Student: The target is a Fido domain-containing protein from Sordariomycetes: MNAFSRSMHEFQLLSSISTYSLEHSPLRIMSSAAPCRFLTVAQVKRLHMRHIAKASPTQPAMLESAVNSPVNHEHYGQKDLFVLAGVLAEKIALDHSYQDGNKRTALYAADMFLKMNGHQLQKRTNGESEAEFNEELSDAHVLVATRRWTPEDLGNYYRSIAEALVKNQED

The starting binder is an antibody Fv: VH: QVQLQQSGADLVRPGASVKLSCTASGFTFTRYPMHWVKQRPEQGLEWIGRISPGNGDTKYAPKFQDKATLTADTSSNTAYLQLSSLTSEDTAVYYCGRGLFLSSWGQGTTLTVSS VL: DIVMTQSQKLMSTSVGDRVSITCKASQIVYGVVAWYQQKPGQSPKPLIYLSDTRHTGVPDRFTGSGSGTDFTLTINNVQSDDLADYFCLQHSEFPLTFGAGTKLELK

Structure prediction before any mutation:
Amino acid sequence: MNAFSRSMHEFQLLSSISTYSLEHSPLRIMSSAAPCRFLTVAQVKRLHMRHIAKASPTQPAMLESAVNSPVNHEHYGQKDLFVLAGVLAEKIALDHSYQDGNKRTALYAADMFLKMNGHQLQKRTNGESEAEFNEELSDAHVLVATRRWTPEDLGNYYRSIAEALVKNQED
Amino acid sequence: QVQLQQSGADLVRPGASVKLSCTASGFTFTRYPMHWVKQRPEQGLEWIGRISPGNGDTKYAPKFQDKATLTADTSSNTAYLQLSSLTSEDTAVYYCGRGLFLSSWGQGTTLTVSS
Amino acid sequence: DIVMTQSQKLMSTSVGDRVSITCKASQIVYGVVAWYQQKPGQSPKPLIYLSDTRHTGVPDRFTGSGSGTDFTLTINNVQSDDLADYFCLQHSEFPLTFGAGTKLELK
């Protein structure tokens, strides 16, 4: 397993995959795309500590369940990366794994998940000229956390503000 | 100050294609989805589709799937609506709009398709 | 596609009145509804999003309400500048769909 990609700044996975690994993809006639790469609980904890607060989860089993949810969805046939990112973010935001900052943790985790898979989200900014963007980003996570949006709806929003990462080996 | 400046009115013949533009200023172009909306007096407002400028992803209303093509050029902060195989039914005012909730609108472009 | 029905095509009012413009969705839209004002020759102006949240700069006399399939834009103390067309929009699912509009005019 090769090295994992970094979080939004300097964060980096300690174990990794995948280019078109000879052991896994190029030798299989069915393999035309890289496997989906998923976050670990440790990675989400580091994102929370770095960007929100130096605090441990108050509900660690809930965090573990949230991190595993997109893996389970992919296992049962969900192949859309943005829907999987929405599933991850919904579960983190709803499960209240931390005392505070669950919606922000959800955003950073979704962004890191997408980065590991060739995309990145536009993020909050301090500039007042972008206050509407910050409000829309917040509203999207509130909508999913109050069940007015599905994870698919949140995924569609993520898709609308995403950028492709240039030259991430795939094509 | 957020502005969406649309291209000027156009008169075109049936069967032709046209490319309408919407140039953004006062904000970061890739932070917002860009939408296109058609307005005719008897048909009201019809959503055509949206584009994500940062990656080119598009979503279209089914009735426009074979009529409209959305593109964006991040180097010029410009979104484009291309309409093909024009007929008199394509005569309308076309608006671009920005954001999840369509919170900013261009001034509109009047397209007239006449033989 | 979700159909947004504004059953009142035309409403007559007087300055100072309270008017309510209704919009009914053909299925539950979870309050993901916006309202727009449009005057002749102008682009639509945003008023309300998420059924009840005013856009920045929209006067307090404009309020939105509703849930499920039934949504209302209420204009308190109507001013002459409020005489316009009003459209609802659902943003709950693709394709986005607008109501046909309600024209507000003086008696």

Where do they meet?

Tutor: Along an acidic helix bearing Glu132, Glu136 and Asp139, and around Trp149, Tyr157 and Ser160. Target residues have no prefix; H: and L: mark the binder's heavy and light chains, each numbered sequentially. All structures and binding outcomes here are computed, not measured. Each design is compared with the template, the best so far.

Student: Does aspartate in place of H:Gly99 reduce affinity?

Tutor: Yes, predicted affinity falls sharply, with no reliable pose. The glycine only grazes Glu136, so aspartate probably brings unwelcome bulk and negative charge beside that acid.

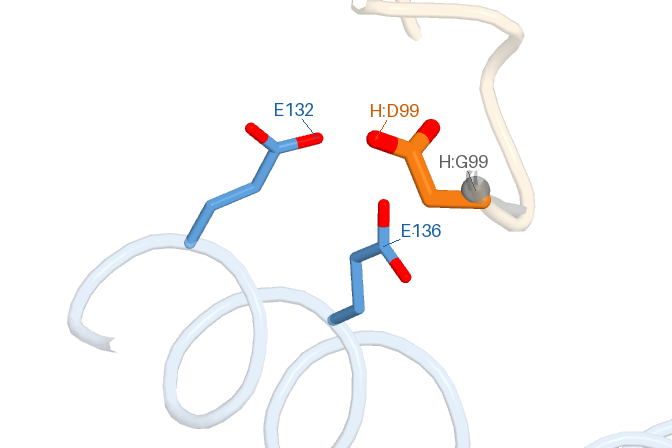
Aspartate in place of H:Gly99, overlaid on the template's pose near Glu132 and Glu136, with the old side chain gray, the new orange and target residues blue. Throughout, dashed lines are the polar contacts of just the one model drawn; the description keeps to bonds found in a majority of the models.

Student: Could tryptophan in place of H:Pro33 weaken the interaction?

Tutor: Unlikely; it should strengthen it. Proline merely rests against Ser160, whereas tryptophan hydrogen-bonds to it and reaches Trp149 and Tyr157. The pose shifts, costing hydrogen bonds from H:Thr28 and H:Thr30, but the aromatic contact plausibly outweighs that. This becomes the template.

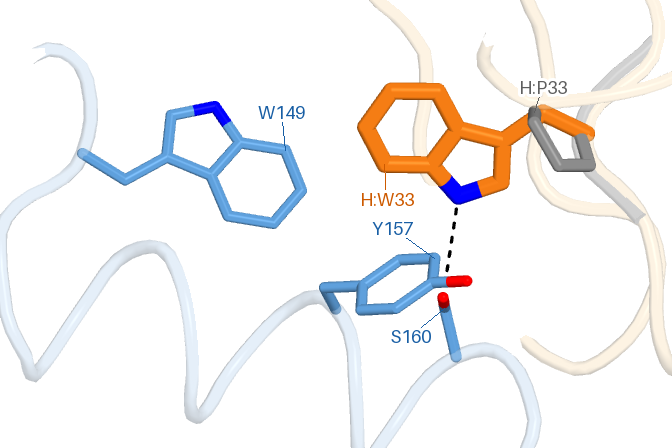
Tryptophan in place of H:Pro33 beside Trp149, Tyr157 and Ser160, with the old binder overlaid on the new pose.

Student: Is it harmful or helpful to put glutamate in place of H:Phe101, methionine in place of L:Tyr30 and phenylalanine in place of L:Tyr49?

Tutor: Very harmful in the prediction, which finds no convincing pose. H:Phe101 lies against Glu136, Asp139 and Ala140, where glutamate would likely be repelled. Phenylalanine lacks L:Tyr49's hydroxyl for bonding to Asp139, and L:Tyr30's contacts with Thr146 and Arg148 are also at stake. No single change can be blamed.

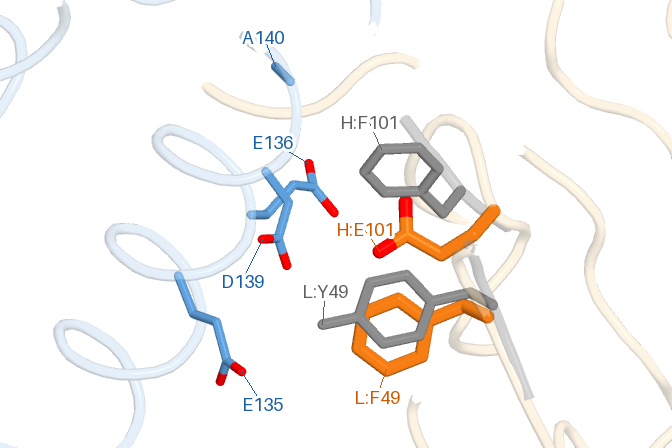
Glutamate in place of H:Phe101 and phenylalanine in place of L:Tyr49, overlaid on the template's pose near Glu136 and Asp139.

Student: Do histidine in place of H:Arg98 and arginine in place of L:Leu50 loosen the binder's hold?

Tutor: Yes, the modelled hold is reduced. L:Arg50 gains salt bridges to Glu135 and Asp139 but gives up leucine's contact with Val142, and L:Tyr49 loses its bond to Asp139. Meanwhile, histidine turns the salt bridge with Glu132 into a hydrogen bond. The new charge pairs apparently cannot cover these losses.

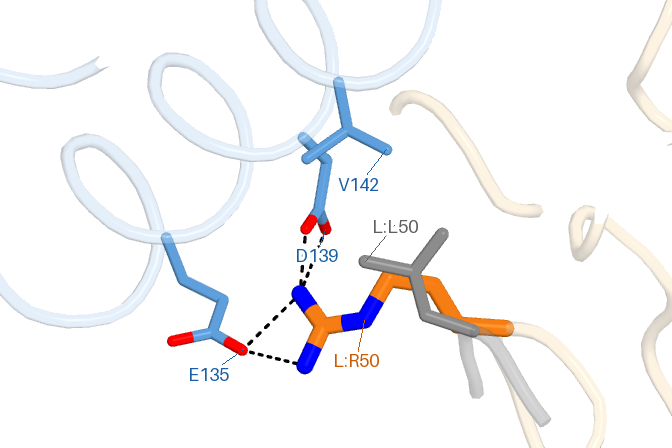
Arginine in place of L:Leu50, with Glu135, Asp139 and Val142.

Student: Does isoleucine in place of H:Leu100 lower affinity?

Tutor: No, predicted affinity seems steady. Isoleucine loses Leu143 but keeps the backbone hydrogen bond to Glu136 and contacts with Ala140, Trp149 and Tyr157. This hydrophobic patch seems to accept either shape. The template keeps leucine.

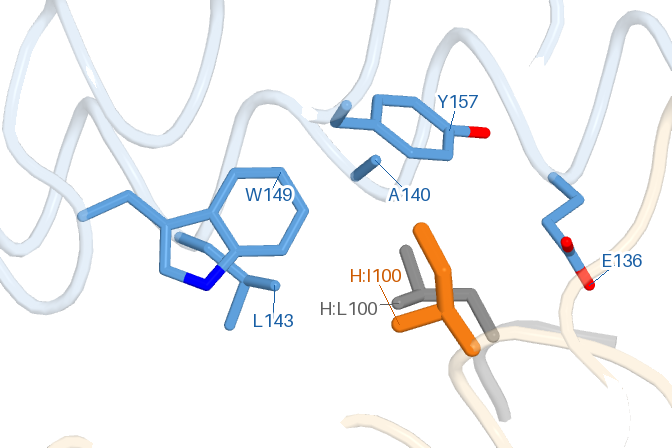
Isoleucine in place of H:Leu100 among Glu136, Ala140, Leu143, Trp149 and Tyr157.

Student: Could leucine in place of H:Arg31 and lysine in place of H:Arg98 weaken the interaction?

Tutor: Yes, they are expected to weaken it greatly. H:Arg31's salt bridge to Glu130 and hydrogen bond to Leu121's backbone disappear, and leucine ends up against Arg159 in a shifted pose. Lysine, although positive, fails to retain the bridge to Glu132. Either loss could matter.

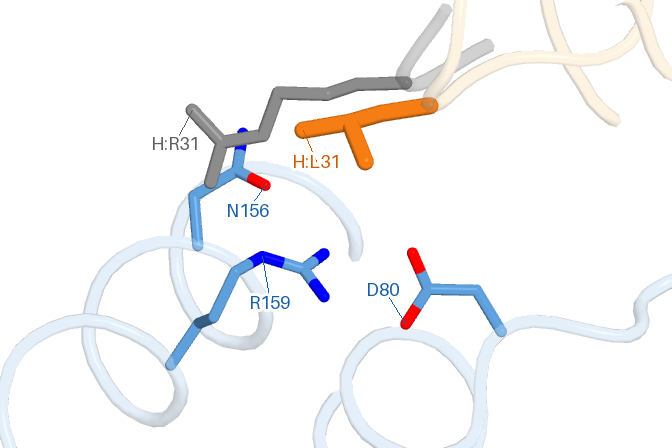
Leucine in place of H:Arg31 near Asp80, Asn156 and Arg159, with the old binder overlaid on the new pose.

Student: Are glutamine in place of H:Tyr32, tryptophan in place of H:Asn55 and leucine in place of L:Tyr49 harmful or helpful?

Tutor: Predicted to be very harmful, leaving no trustworthy pose. H:Tyr32 hydrogen-bonds to Phe133's backbone and leans on Phe133 and Glu136, while L:Tyr49 bonds to Asp139. Removing both rings may undermine the grip on this helix, and tryptophan may crowd Ser160, which H:Asn55 touches.

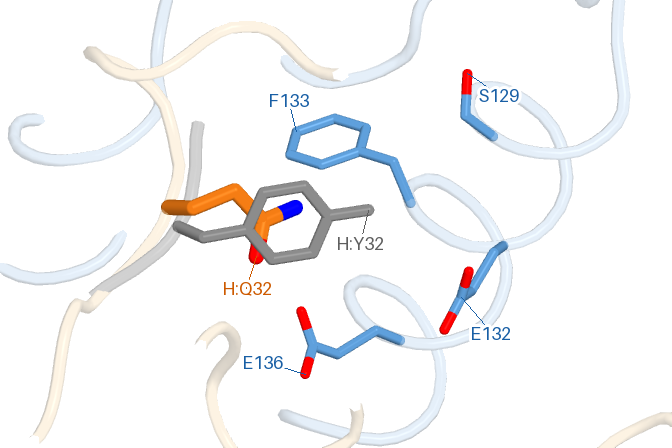
Glutamine in place of H:Tyr32, with Ser129, Glu132, Phe133 and Glu136.

Student: Does proline in place of H:Tyr32, on its own, reduce the hold?

Tutor: Yes, the computed hold weakens. Proline still touches Glu136, but both the hydrogen bond and the side-chain contact with Phe133 vanish, and the pose moves. That suggests tyrosine's reach and hydroxyl matter, though proline may also distort the loop.

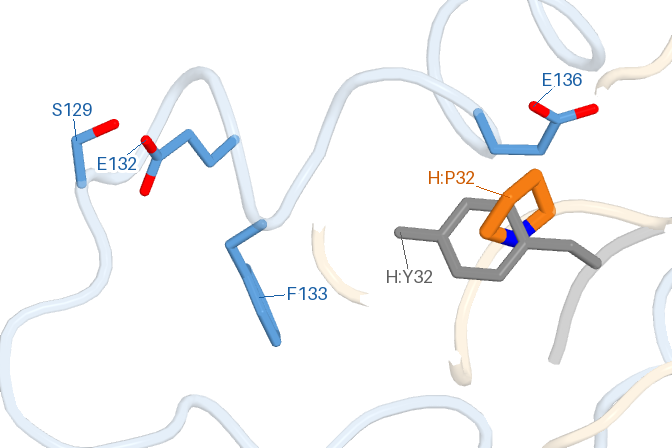
Proline in place of H:Tyr32, with Ser129, Glu132, Phe133 and Glu136.

Student: Do threonine in place of H:Leu100 and valine in place of both H:Phe101 and L:Leu50 reduce affinity?

Tutor: Yes, predicted affinity drops steeply, and no dependable pose emerges. The original residues together cover Ala140, Val142, Leu143, Trp149 and Tyr157. All three replacements are smaller, and threonine is more polar, so they probably leave this surface poorly filled.

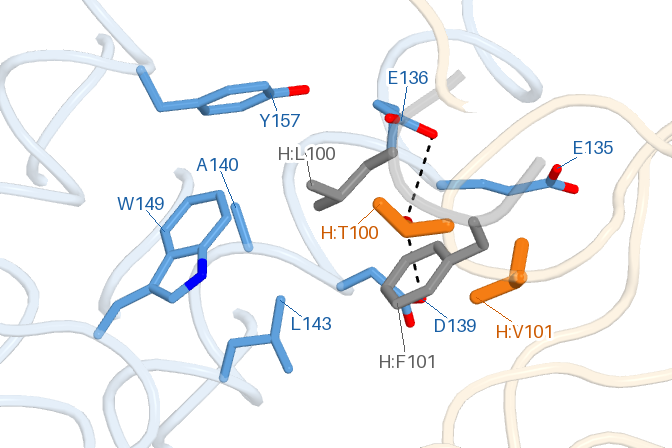
Threonine in place of H:Leu100 and valine in place of H:Phe101, near Glu136, Ala140, Leu143, Trp149 and Tyr157.

Student: Could lysine in place of H:Gly54 and glutamate in place of L:Tyr30 weaken the interaction?

Tutor: Unlikely; it should grow stronger. Glycine only brushes Ser160, whereas lysine stretches along Ser160, Ile161 and Ala162 and hydrogen-bonds to the backbones of Arg159 and Ala162. Glutamate drops tyrosine's Thr146 contact but stays against the oppositely charged Arg148. H:Arg31 also gains a salt bridge to Glu163. The credit cannot be divided, and both changes enter the template.

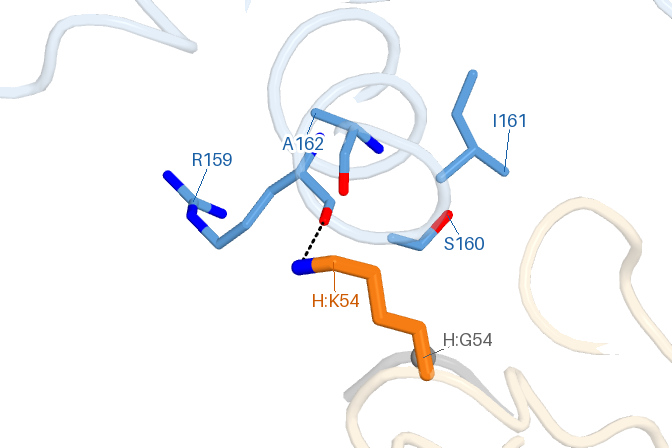
Lysine in place of H:Gly54, with Arg159, Ser160, Ile161 and Ala162.

Student: Is putting proline back in place of H:Trp33 and glycine in place of H:Lys54 harmful or helpful?

Tutor: Very harmful, by prediction. Tryptophan's contacts with Trp149 and Tyr157 go, as do lysine's hydrogen bonds. The pose shifts, and H:Arg31 loses its bridges to Glu130 and Glu163. This supports the two larger residues as a pair.

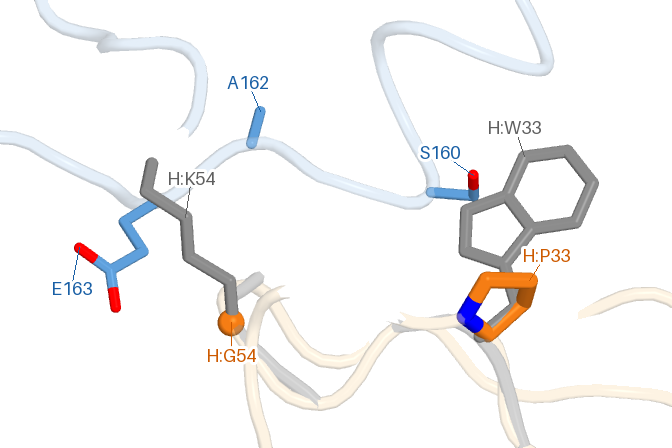
Proline in place of H:Trp33 and glycine in place of H:Lys54 near Ser160, Ala162 and Glu163, with the old binder overlaid on the new pose.

Student: Do proline in place of H:Arg31, histidine in place of H:Tyr32 and phenylalanine in place of L:Ser92 loosen the hold?

Tutor: Yes, the predicted hold is far weaker, without a credible pose. Proline cannot make arginine's salt bridges, histidine may fall short of Phe133's backbone, and phenylalanine may crowd Arg148, which serine touches. Their separate effects are unknown.

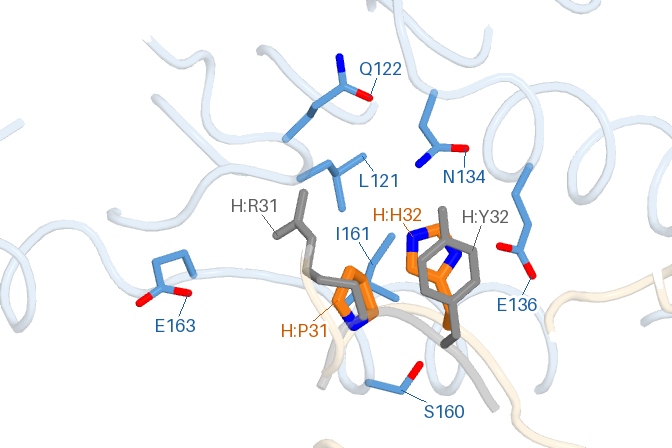
Proline in place of H:Arg31 and histidine in place of H:Tyr32, near Leu121, Glu136 and Glu163.

Student: Do isoleucine in place of H:Arg31 and threonine in place of H:Ser103 reduce affinity?

Tutor: Yes, computed affinity decreases greatly. Isoleucine touches Lys123 and Phe133 but forfeits both salt bridges and the bond to Leu121. Threonine, like serine, only skims Glu132 and Glu136, so losing arginine is the likelier cause.

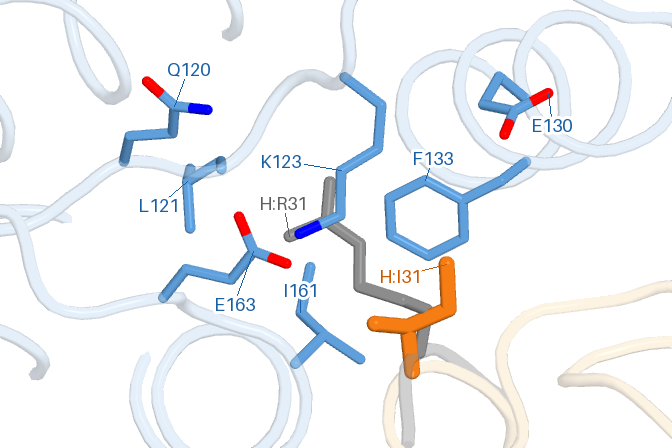
Isoleucine in place of H:Arg31, with Leu121, Lys123, Glu130, Phe133 and Glu163.

Student: Could alanine in place of both H:Ser52 and L:Val32, with lysine in place of L:Thr53, weaken the interaction?

Tutor: Unlikely; it is predicted to strengthen it. Threonine has no stable contact, whereas lysine forms salt bridges with Glu135 and Asp139 while L:Leu50 and L:Tyr49 keep their contacts. H:Ala52 still touches Ser160 but loses serine's hydrogen bond, and L:Ala32 largely withdraws from Leu143. Lysine is the plausible contributor, though it is not isolated. All three changes are kept.

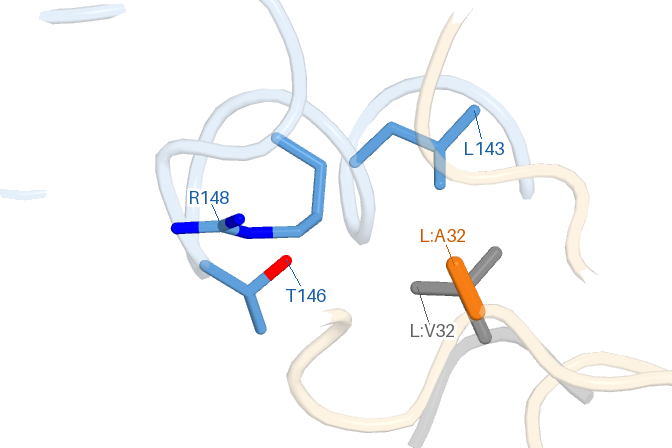
Alanine in place of L:Val32, with Leu143, Thr146 and Arg148.

Student: Which design is best overall?

Tutor: This last one, predicted to bind far better than the start, with a confidently modelled interface. It carries H:Trp33, H:Ala52, H:Lys54, L:Glu30, L:Ala32 and L:Lys53: VH: QVQLQQSGADLVRPGASVKLSCTASGFTFTRYWMHWVKQRPEQGLEWIGRIAPKNGDTKYAPKFQDKATLTADTSSNTAYLQLSSLTSEDTAVYYCGRGLFLSSWGQGTTLTVSS VL: DIVMTQSQKLMSTSVGDRVSITCKASQIVEGAVAWYQQKPGQSPKPLIYLSDKRHTGVPDRFTGSGSGTDFTLTINNVQSDDLADYFCLQHSEFPLTFGAGTKLELK

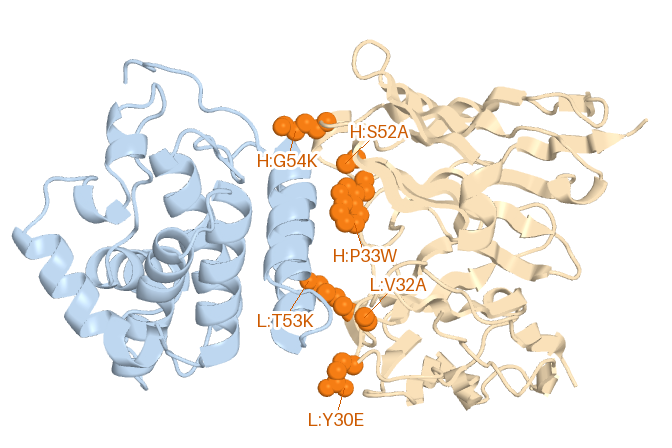
The final complex, with the target pale blue, the binder pale orange and side chains differing from the start as orange spheres.

Student: What does this target want from a binder?

Tutor: The predictions favor positive side chains facing its acids: H:Arg31 for Glu130 and Glu163, H:Arg98 for Glu132, and probably L:Lys53 for Glu135 and Asp139. They favor tryptophan at H:33 and leucine or isoleucine at H:100 against Trp149 and Tyr157, with H:Phe101 and L:Leu50 covering the helix. Tyrosines at H:32 and L:49 supply hydrogen bonds, and H:Lys54 appears to suit the backbone around Ala162.

They disfavor acids at H:99 or H:101, shrinking the central hydrophobic residues, and replacing either arginine or either tyrosine, although much of that evidence comes from combined changes.